# Changing a nanobody against ribosomal protein uS17

The target is small ribosomal subunit protein uS17 from Planctomycetota.

Target sequence: MPKRVVSGIVTSDKMSKTRRVEIARLVKHPKYKKYIKQRTVCYAHDENNESGAGDRVEIVESEPLSKLKRWRLVRVIEKSTEVDVAALRAARKGDTQAENEAIEAAHVGEPAAETETPAEA

Starting nanobody, numbered sequentially along the chain: QVQLQESGGGLVQAGGSLRLSCAKSGRTYLIKFMGWFRQAPGKEREFVAAIDWDGGGTNYADSVKGRFTILRDKGMNTAYLQMNSLEPEDTAVYYCAADRLYLSIDDFSGFWGQGTQVTVSS

Modelled complex:
């Protein structure tokens, strides 16, 4: 299968050579013919620690580098500024609040909508 | 704030082509997608096309696949919709949209242009 290349925003750079990257995708709703978003968390290997929180990056699927790290940094598309990081934190705070409200309205479940289990590398 | 400046609409004969432009300005850091929706008289606004601003991946409504192409120029902060083989059914007001639509539960937090009329005559 061809390796997927996707783009997203680095949301954590706390671990050496590992970056938490959030990907937003548009998918077609099967019932209403509307496009809805899906948000996915990917952990990517950044050998040289080139990227930091807030950076917009391109990552590619790779063979597992650890239990959860299945992506590799291709390039930094755009470096963030402190204003950009503040904007990102504010936007994510709103998303988290909406997610928590949805979980409270439904049944008890996992807080984050992730497709893969994160690595703690 | 984010502002969207649309241009390129007009009147064209069936089989013809038009190219729409939409430039974004302001605080555009969180813009992830740009695209177009359209609304014909008496119909709901419908999705036409979108492009991933960073990676360039595209999505199209089935009704326009093969005829419309969405492109972006990151240096100009501008997205383009090339519309070929236009049909009278493509007649609508076309609205540029920017991608904060997917960070909010409500659509009111999205960014929209004022719309441009595209009219396809036979």
């Amino acid at each position: 299968m061809p390796k997927r290349v996707v783009s997203g925003i680095v949301t954590s750079d706390k671990m050496s050579k590992t970056r938490r990257v959030e990907i937003a995708r548009l998918v077609k709703h099967p019932k209403y013919k509307k496009y809805i978003k899906q948000r996915t968390v990917c952990y990517a290997h950044d050998e040289n620690n080139e990227s930091g929180a807030g950076d917009r990056v391109e990552i590619v699927e790779s063979e597992p580098l650890s239990k959860l790290k299945r992506w590799r940094l291709v390039r930094v598309i755009e470096k963030s500024t402190e204003v950009d990081v503040a904007a990102l934190r504010a936007a994510r705070k709103g998303d988290t609040q909406a997610e928590n409200e949805a979980i409270e309205a439904a049944h008890v479940g996992e807080p984050a909508a992730e497709t893969e289990t994160p690595a703690e590398a | 704030q984010v502002q969207l400046q649309e241009s390129g609409g007009g009147l064209v004969q069936a089989g013809g082509s038009l190219r729409l432009s939409c430039a974004k300005s302001g605080r555009t850091y969180l813009i992830k997608f740009m695209g177009w929706f359209r609304q014909a008289p008496g119909k709901e606004r419908e999705f036409v096309a979108a492009i991933d601003w960073d990676g360039g991946g595209t999505n199209y409504a089935d009704s326009v696949k093969g005829r419309f192409t969405i492109l972006r120029d990151k240096g100009m902060n501008t997205a383009y919709l090339q519309m070929n083989s236009l049909e009278p059914e493509d007649t609508a007001v076309y609205y540029c949209a920017a991608d904060r639509l997917y960070l909010s539960i409500d659509d009111f937090s999205g960014f929209w242009g004022q719309g441009t009329q595209v009219t396809v005559s036979s």

All structures and binding outcomes here are computed predictions, with no experiment behind them.

## Variant 1

Problem: Determine whether predicted binding rises after changing binder Tyr29 to Leu and Tyr102 to Gln, with the starting nanobody as the reference.

Solution: No, it falls. In the reference, Tyr29 in CDR1 hydrogen-bonds to the backbone of target Gly54 and rests against target Arg56 and Asp84, while Tyr102 in CDR3 only grazes target Lys37. Losing the tyrosine at 29 is a plausible cause, but the changes come together and the variant cannot be placed reliably on the target.

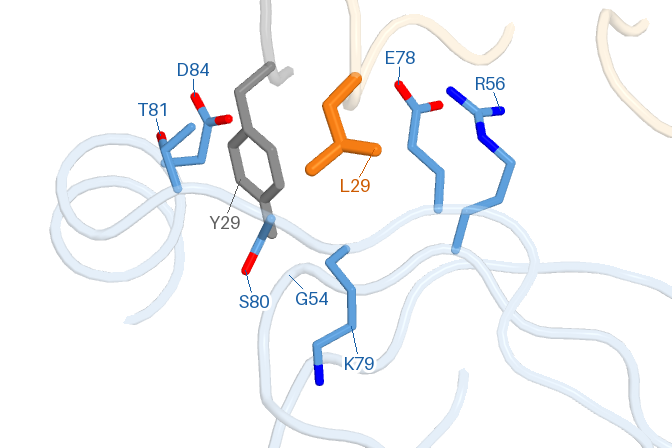
Tyr29 to Leu near target Gly54, Arg56 and Asp84, with the old side chain gray, the new one orange and target residues blue. Dashes in these pictures mark polar contacts in a single prediction; a bond that most other predictions lack is treated as absent in the text.

## Variant 2

Problem: What's the likely effect of changing binder Tyr29 to Ser, Tyr102 to Gly and Leu103 to Ser?

Solution: Likely a loss in predicted binding. No dependable model of the complex emerges. Tyr102 and Leu103 make only glancing contact in the reference, so suspicion falls on removing the Tyr29 ring, although glycine could also make CDR3 too flexible.

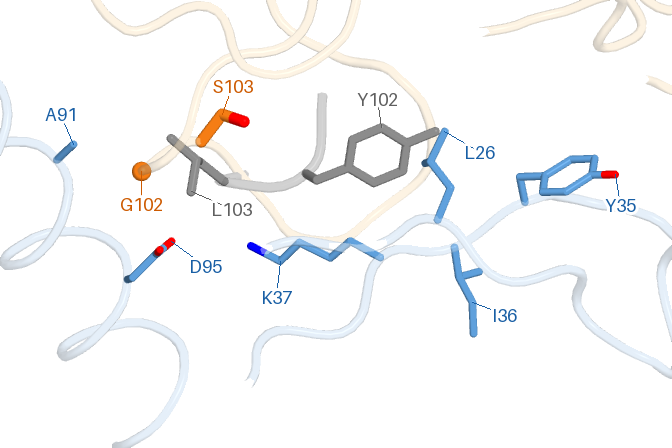
Tyr102 to Gly and Leu103 to Ser, overlaid on the reference complex near target Lys37 and Asp95.

## Variant 3

Problem: Does the variant with Asp52 to Glu and Gly57 to Ile hold on to the target more tightly?

Solution: Seemingly not; its predicted grip loosens sharply. In the reference's CDR2, Asp52 brushes target Ser7 and Gly57 has no lasting contact. The variant's placement is uncertain, and these sparse contacts do not explain the loss.

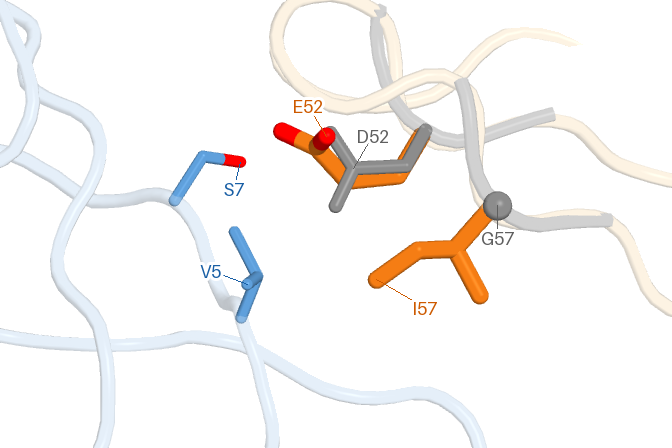
Asp52 to Glu and Gly57 to Ile, overlaid on the reference complex near target Val5 and Ser7.

## Variant 4

Problem: Determine whether predicted binding rises after changing binder Asn59 to Ser.

Solution: No, it falls. Asn59 in CDR2 lies against target Tyr35. The shorter serine may fail to reach that ring, though there is no trustworthy structure to confirm it.

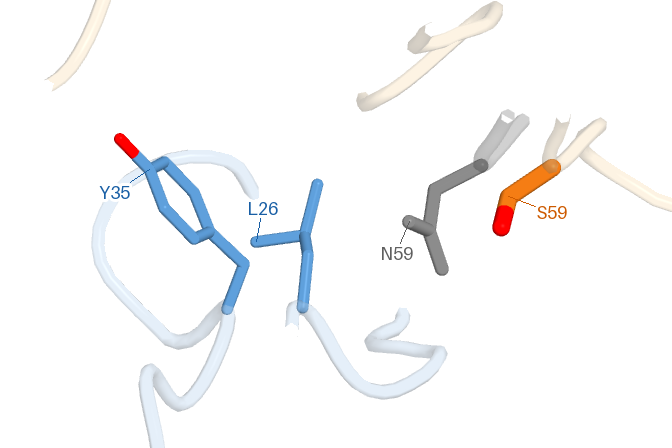
Asn59 to Ser near target Leu26 and Tyr35.

## Variant 5

Problem: What's the likely effect of changing binder Leu103 to Asp?

Solution: Likely a gain in predicted binding, and this variant becomes the reference. Leu103 in CDR3 only skims target Lys37 and Asp95, whereas Asp103 hydrogen-bonds to Lys37 through its own backbone. An acidic side chain may suit the neighbourhood of this lysine better than a greasy one, helping the loop settle.

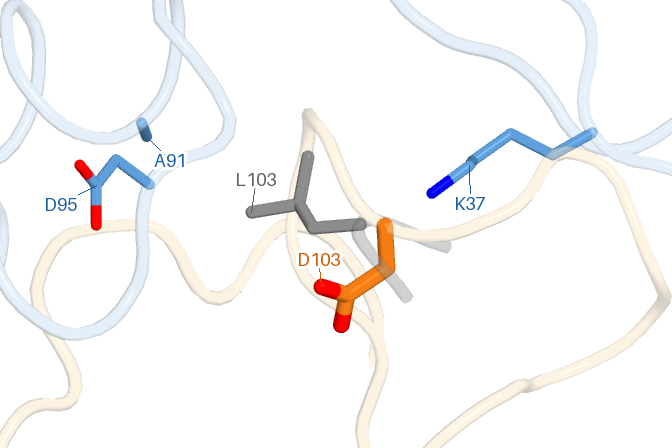
Leu103 to Asp near target Lys37, Ala91 and Asp95.

## Variant 6

Problem: Does the Tyr29 to Ser variant hold on to the target more tightly?

Solution: Seemingly not; its modelled grip is far looser. Ser29 keeps the backbone hydrogen bond to target Arg56 and adds a hydrogen bond to target Asp84. It gives up the bond to target Gly54 and the packing against Asp84 and Leu88 in a target helix. New contacts elsewhere, such as binder Leu30 with target Ile9, do not compensate, suggesting that tyrosine's reach and broad ring matter.

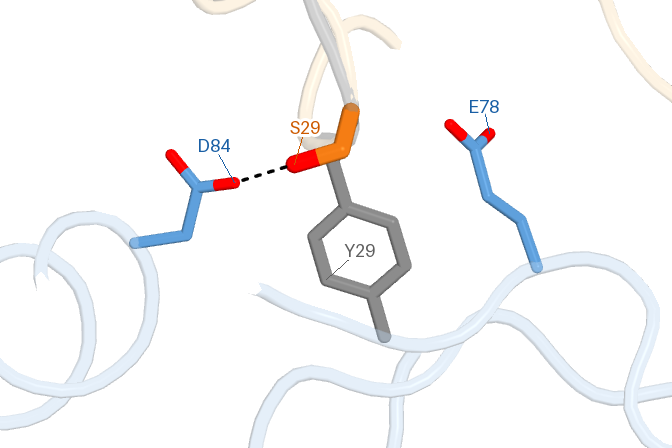
Tyr29 to Ser near target Glu78 and Asp84, with the reference binder overlaid on the new complex.

## Variant 7

Problem: Determine whether predicted binding rises after changing binder Lys32 to Leu, Gly55 to Gln and Asp107 to Ala.

Solution: Yes, it rises, and all three changes join the reference. In CDR1, Leu32 forfeits lysine's hydrogen bonds to target Ser7. In CDR2, Gln55 reaches where glycine cannot, lying against Ser7 and hydrogen-bonding to target Glu58. In CDR3, where Asp107 hardly meets target Lys34, Ala107 nestles against target Tyr35 and Ile36 and bonds backbone to backbone with Tyr35. A small nonpolar residue probably suits that patch, but no single change can be credited.

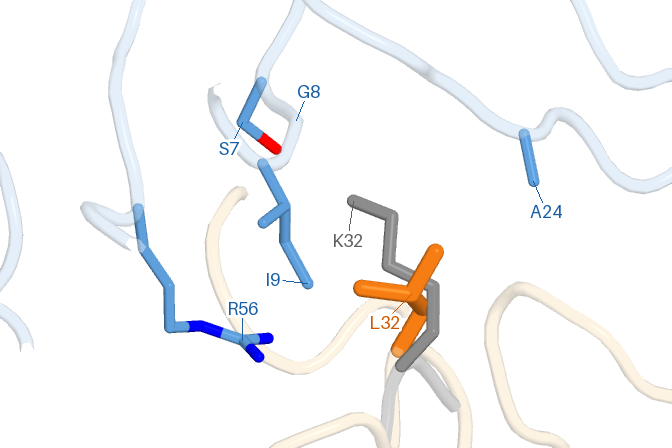
Lys32 to Leu near target Ser7, Ile9, Ala24 and Arg56.

## Variant 8

Problem: What's the likely effect of changing binder Ser104 to Pro and Ile105 to Leu?

Solution: Likely a gain in computed binding, so both CDR3 changes are carried forward. Position 104 still only grazes target Lys37. Leu105 preserves the main-chain pairing with Lys37 and now also lies along that lysine and target Arg39, while the backbone of binder Leu101 gains a hydrogen bond to Lys37. Leucine may fit the hydrocarbon stems of these basic residues, and proline may stiffen the loop.

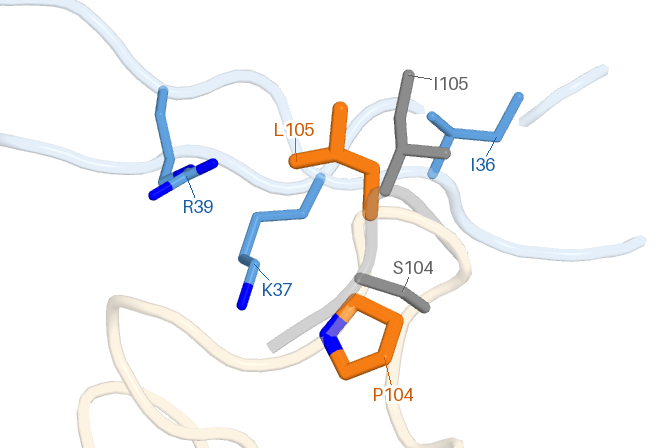
Ser104 to Pro and Ile105 to Leu near target Ile36, Lys37 and Arg39.

## Variant 9

Problem: Does the variant with Gln55 to Glu and Ala107 to Asp hold on to the target more tightly?

Solution: Seemingly not; its predicted grip weakens greatly. With no convincing arrangement of the complex, the reasons are inferred. Glu55 would put a negative charge beside target Glu58, and Asp107 would put one where alanine fits against target Tyr35 and Ile36.

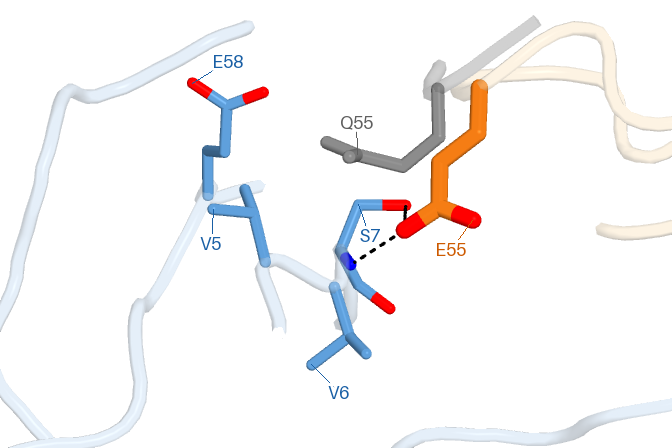
Gln55 to Glu near target Ser7 and Glu58.

## Variant 10

Problem: Determine whether predicted binding rises after changing binder Tyr29 to Ser, Gln55 to Gly and Arg100 to Leu.

Solution: No, it falls steeply. Ser29 loses the hydrogen bond to target Gly54, and Gly55 loses the one to target Glu58. Leu100 retains arginine's backbone bond to target Lys37, but its CDR3 neighbours Tyr102 and Leu105 no longer press on target Arg39. The damage appears spread across the loops.

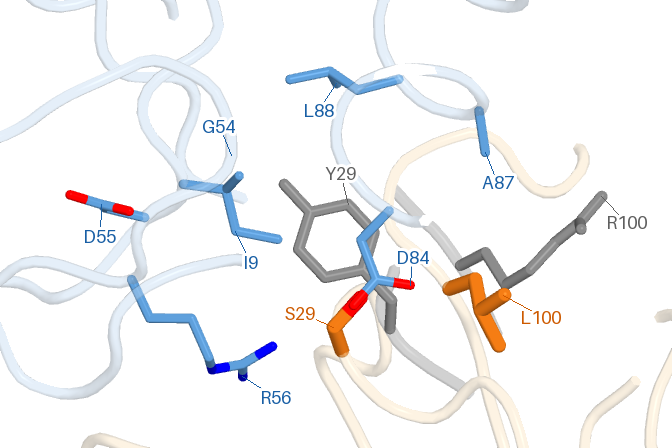
Tyr29 to Ser and Arg100 to Leu with target Ile9, Gly54, Arg56 and Asp84.

## Variant 11

Problem: What's the likely effect of changing binder Tyr29 to Phe, Tyr102 to Trp and Leu105 to Trp?

Solution: Likely a loss in predicted binding. Phe29 still covers target Asp84 but, lacking a hydroxyl, makes no bond to target Gly54. Trp102 keeps tyrosine's hydrogen bond to target Glu22 and much of its packing. Trp105 keeps its backbone bond but loses the close fit against target Lys37 and Arg39, perhaps through excess bulk. The salt bridge from binder Asp106 to target Lys34 also disappears.

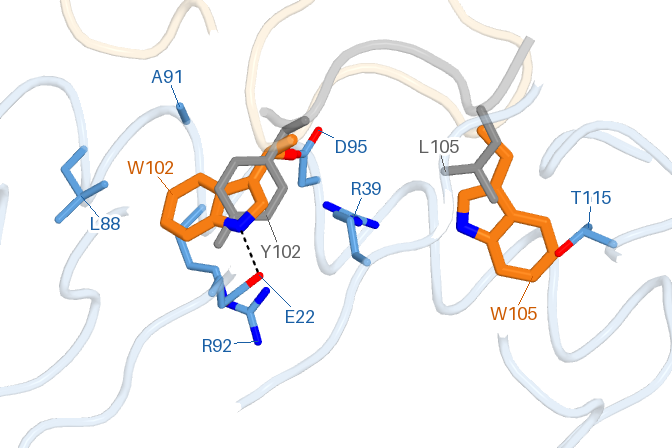
Tyr102 to Trp and Leu105 to Trp near target Glu22, Arg39 and Arg92.

## Variant 12

Problem: Does the variant with Tyr29 to Phe, Gln55 to Asn and Leu105 to Ile hold on to the target more tightly?

Solution: Seemingly not; its modelled grip loosens. Phe29 again lacks the bond to target Gly54. The shorter Asn55 bonds to target Ser7 instead of Glu58, and Ile105 keeps the backbone pairing without leucine's packing against target Lys37 and Arg39. Each change is conservative, yet each removes an interaction that may matter.

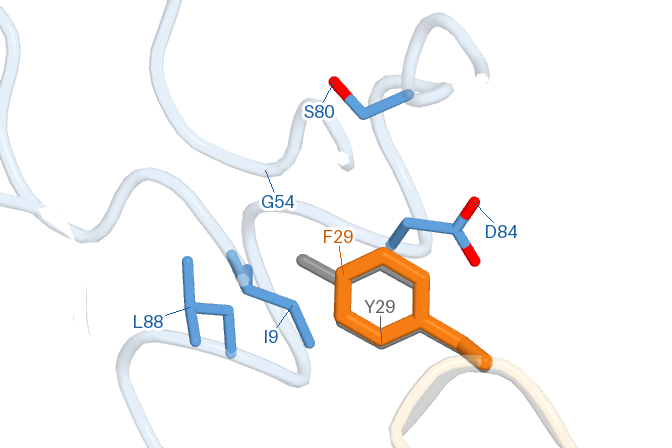
Tyr29 to Phe near target Gly54, Asp84 and Leu88, with the reference binder overlaid on the new complex.

## Variant 13

Problem: Determine whether predicted binding rises after changing binder Tyr102 to Glu.

Solution: No, it falls a long way. Although peripheral in the starting nanobody, Tyr102 in the reference hydrogen-bonds to target Glu22 and sits among target Arg39, Ala91, Arg92 and Asp95. Glu102 merely brushes target Leu88. The missing ring probably costs packing, and target Glu22 and Asp95 may repel the new charge.

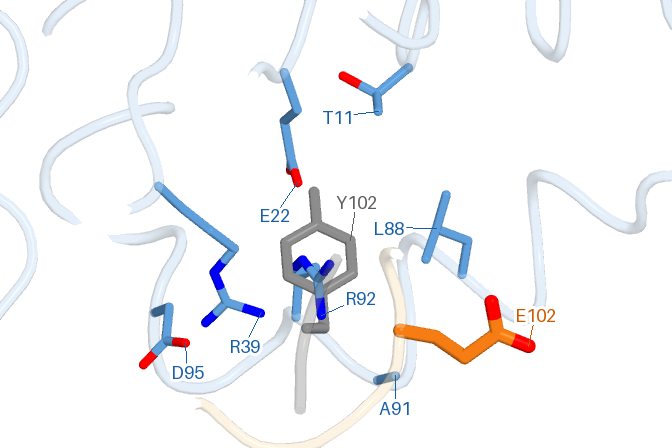
Tyr102 to Glu near target Glu22, Arg39, Leu88 and Asp95.

## Variant 14

Problem: What's the likely effect of changing binder Tyr29 to Phe, Asp103 to Thr and Ala107 to Asp?

Solution: Likely a large loss in predicted binding. In the reference, these positions bond to target Gly54, Lys37 and Tyr35, respectively. The variant has no reliable placement. It shares Asp107 with variant 9, which makes that charge a suspect, though neither variant isolates it.

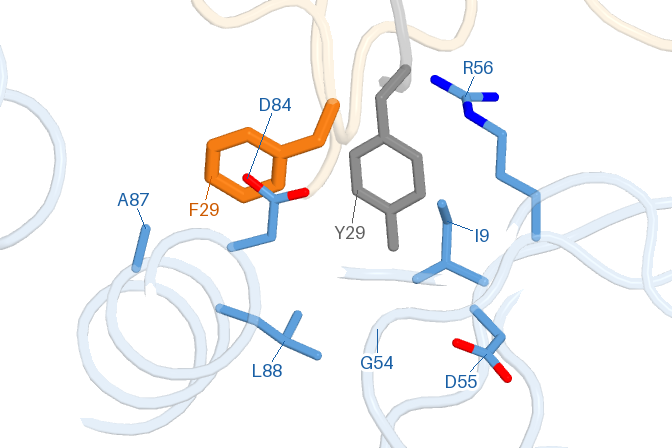
Tyr29 to Phe near target Gly54, Arg56 and Asp84.

## Variant 15

Problem: Does the variant with Tyr29 to Thr and Phe33 to Val hold on to the target more tightly?

Solution: Seemingly not; its expected grip is much weaker. CDR1 loses both the Tyr29 ring beside target Gly54 and Asp84 and the Phe33 ring over target Ala24, Arg25 and Leu26. Short, branched side chains probably cannot fill these spaces, but the variant's own contacts are unresolved.

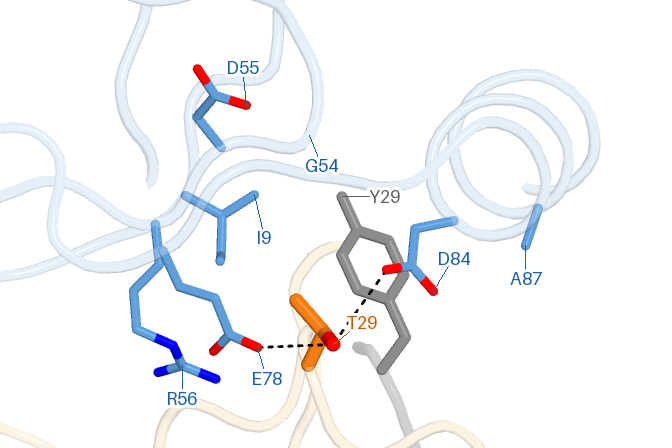
Tyr29 to Thr near target Gly54, Arg56 and Asp84.

## Variant 16

Problem: Determine whether predicted binding rises after changing binder Phe33 to Leu and Leu101 to Met.

Solution: No, it falls heavily. In the reference, Phe33 covers target Ala24 through Leu26, and Leu101 in CDR3 tucks against target Ile9, Glu22 and Arg39. Both replacements are hydrophobic, so shape may matter as well as greasiness. Without a credible model of the complex or separate changes, the blame cannot be divided.

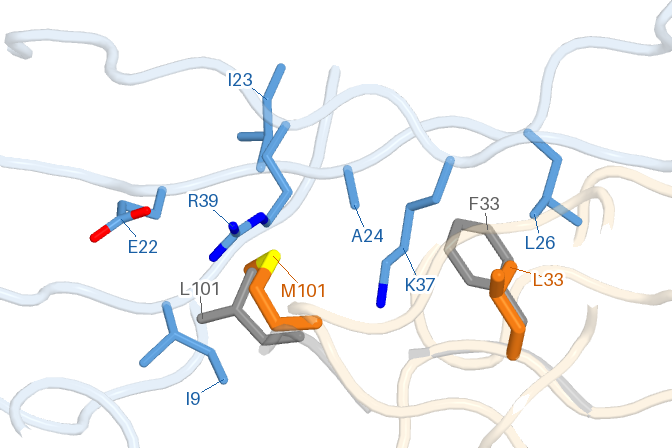
Phe33 to Leu and Leu101 to Met, overlaid on the reference complex near target Ile9, Glu22, Ala24 and Leu26.

## The best design

Variant 8 is the best overall, with far better predicted binding than the start and a confidently modelled interface. It carries Lys32 to Leu, Gly55 to Gln, Leu103 to Asp, Ser104 to Pro, Ile105 to Leu and Asp107 to Ala.

Final sequence: QVQLQESGGGLVQAGGSLRLSCAKSGRTYLILFMGWFRQAPGKEREFVAAIDWDQGGTNYADSVKGRFTILRDKGMNTAYLQMNSLEPEDTAVYYCAADRLYDPLDAFSGFWGQGTQVTVSS

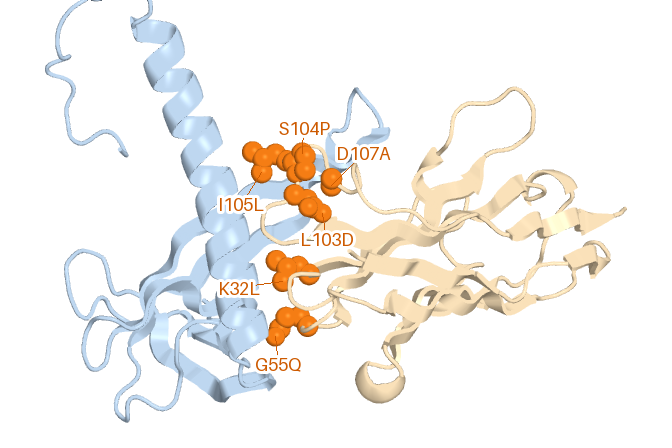
The final complex, with the target pale blue, the binder pale orange and side chains that differ from the start as orange spheres.

## What this target wants from a binder

The predictions favor tyrosine at binder positions 29 and 102, where a ring can meet a target helix while a hydroxyl bonds to target Gly54 or Glu22. They also favor Asn59 against target Tyr35, and Asp103 within a CDR3 whose backbone bonds to target Lys37. Single changes support each of these choices.

Combined changes give less direct support for aromatic Phe33 over target Ala24 through Leu26, long neutral Gln55 reaching target Glu58, leucines at 101 and 105 beside target Arg39, and small Ala107 against target Tyr35 and Ile36.

The predictions disfavor small residues at binder position 29 and an acid at 102. More tentatively, they disfavor acids at 55 and 107, losing the ring at 33 or the hydroxyl at 29, and extra bulk at 105.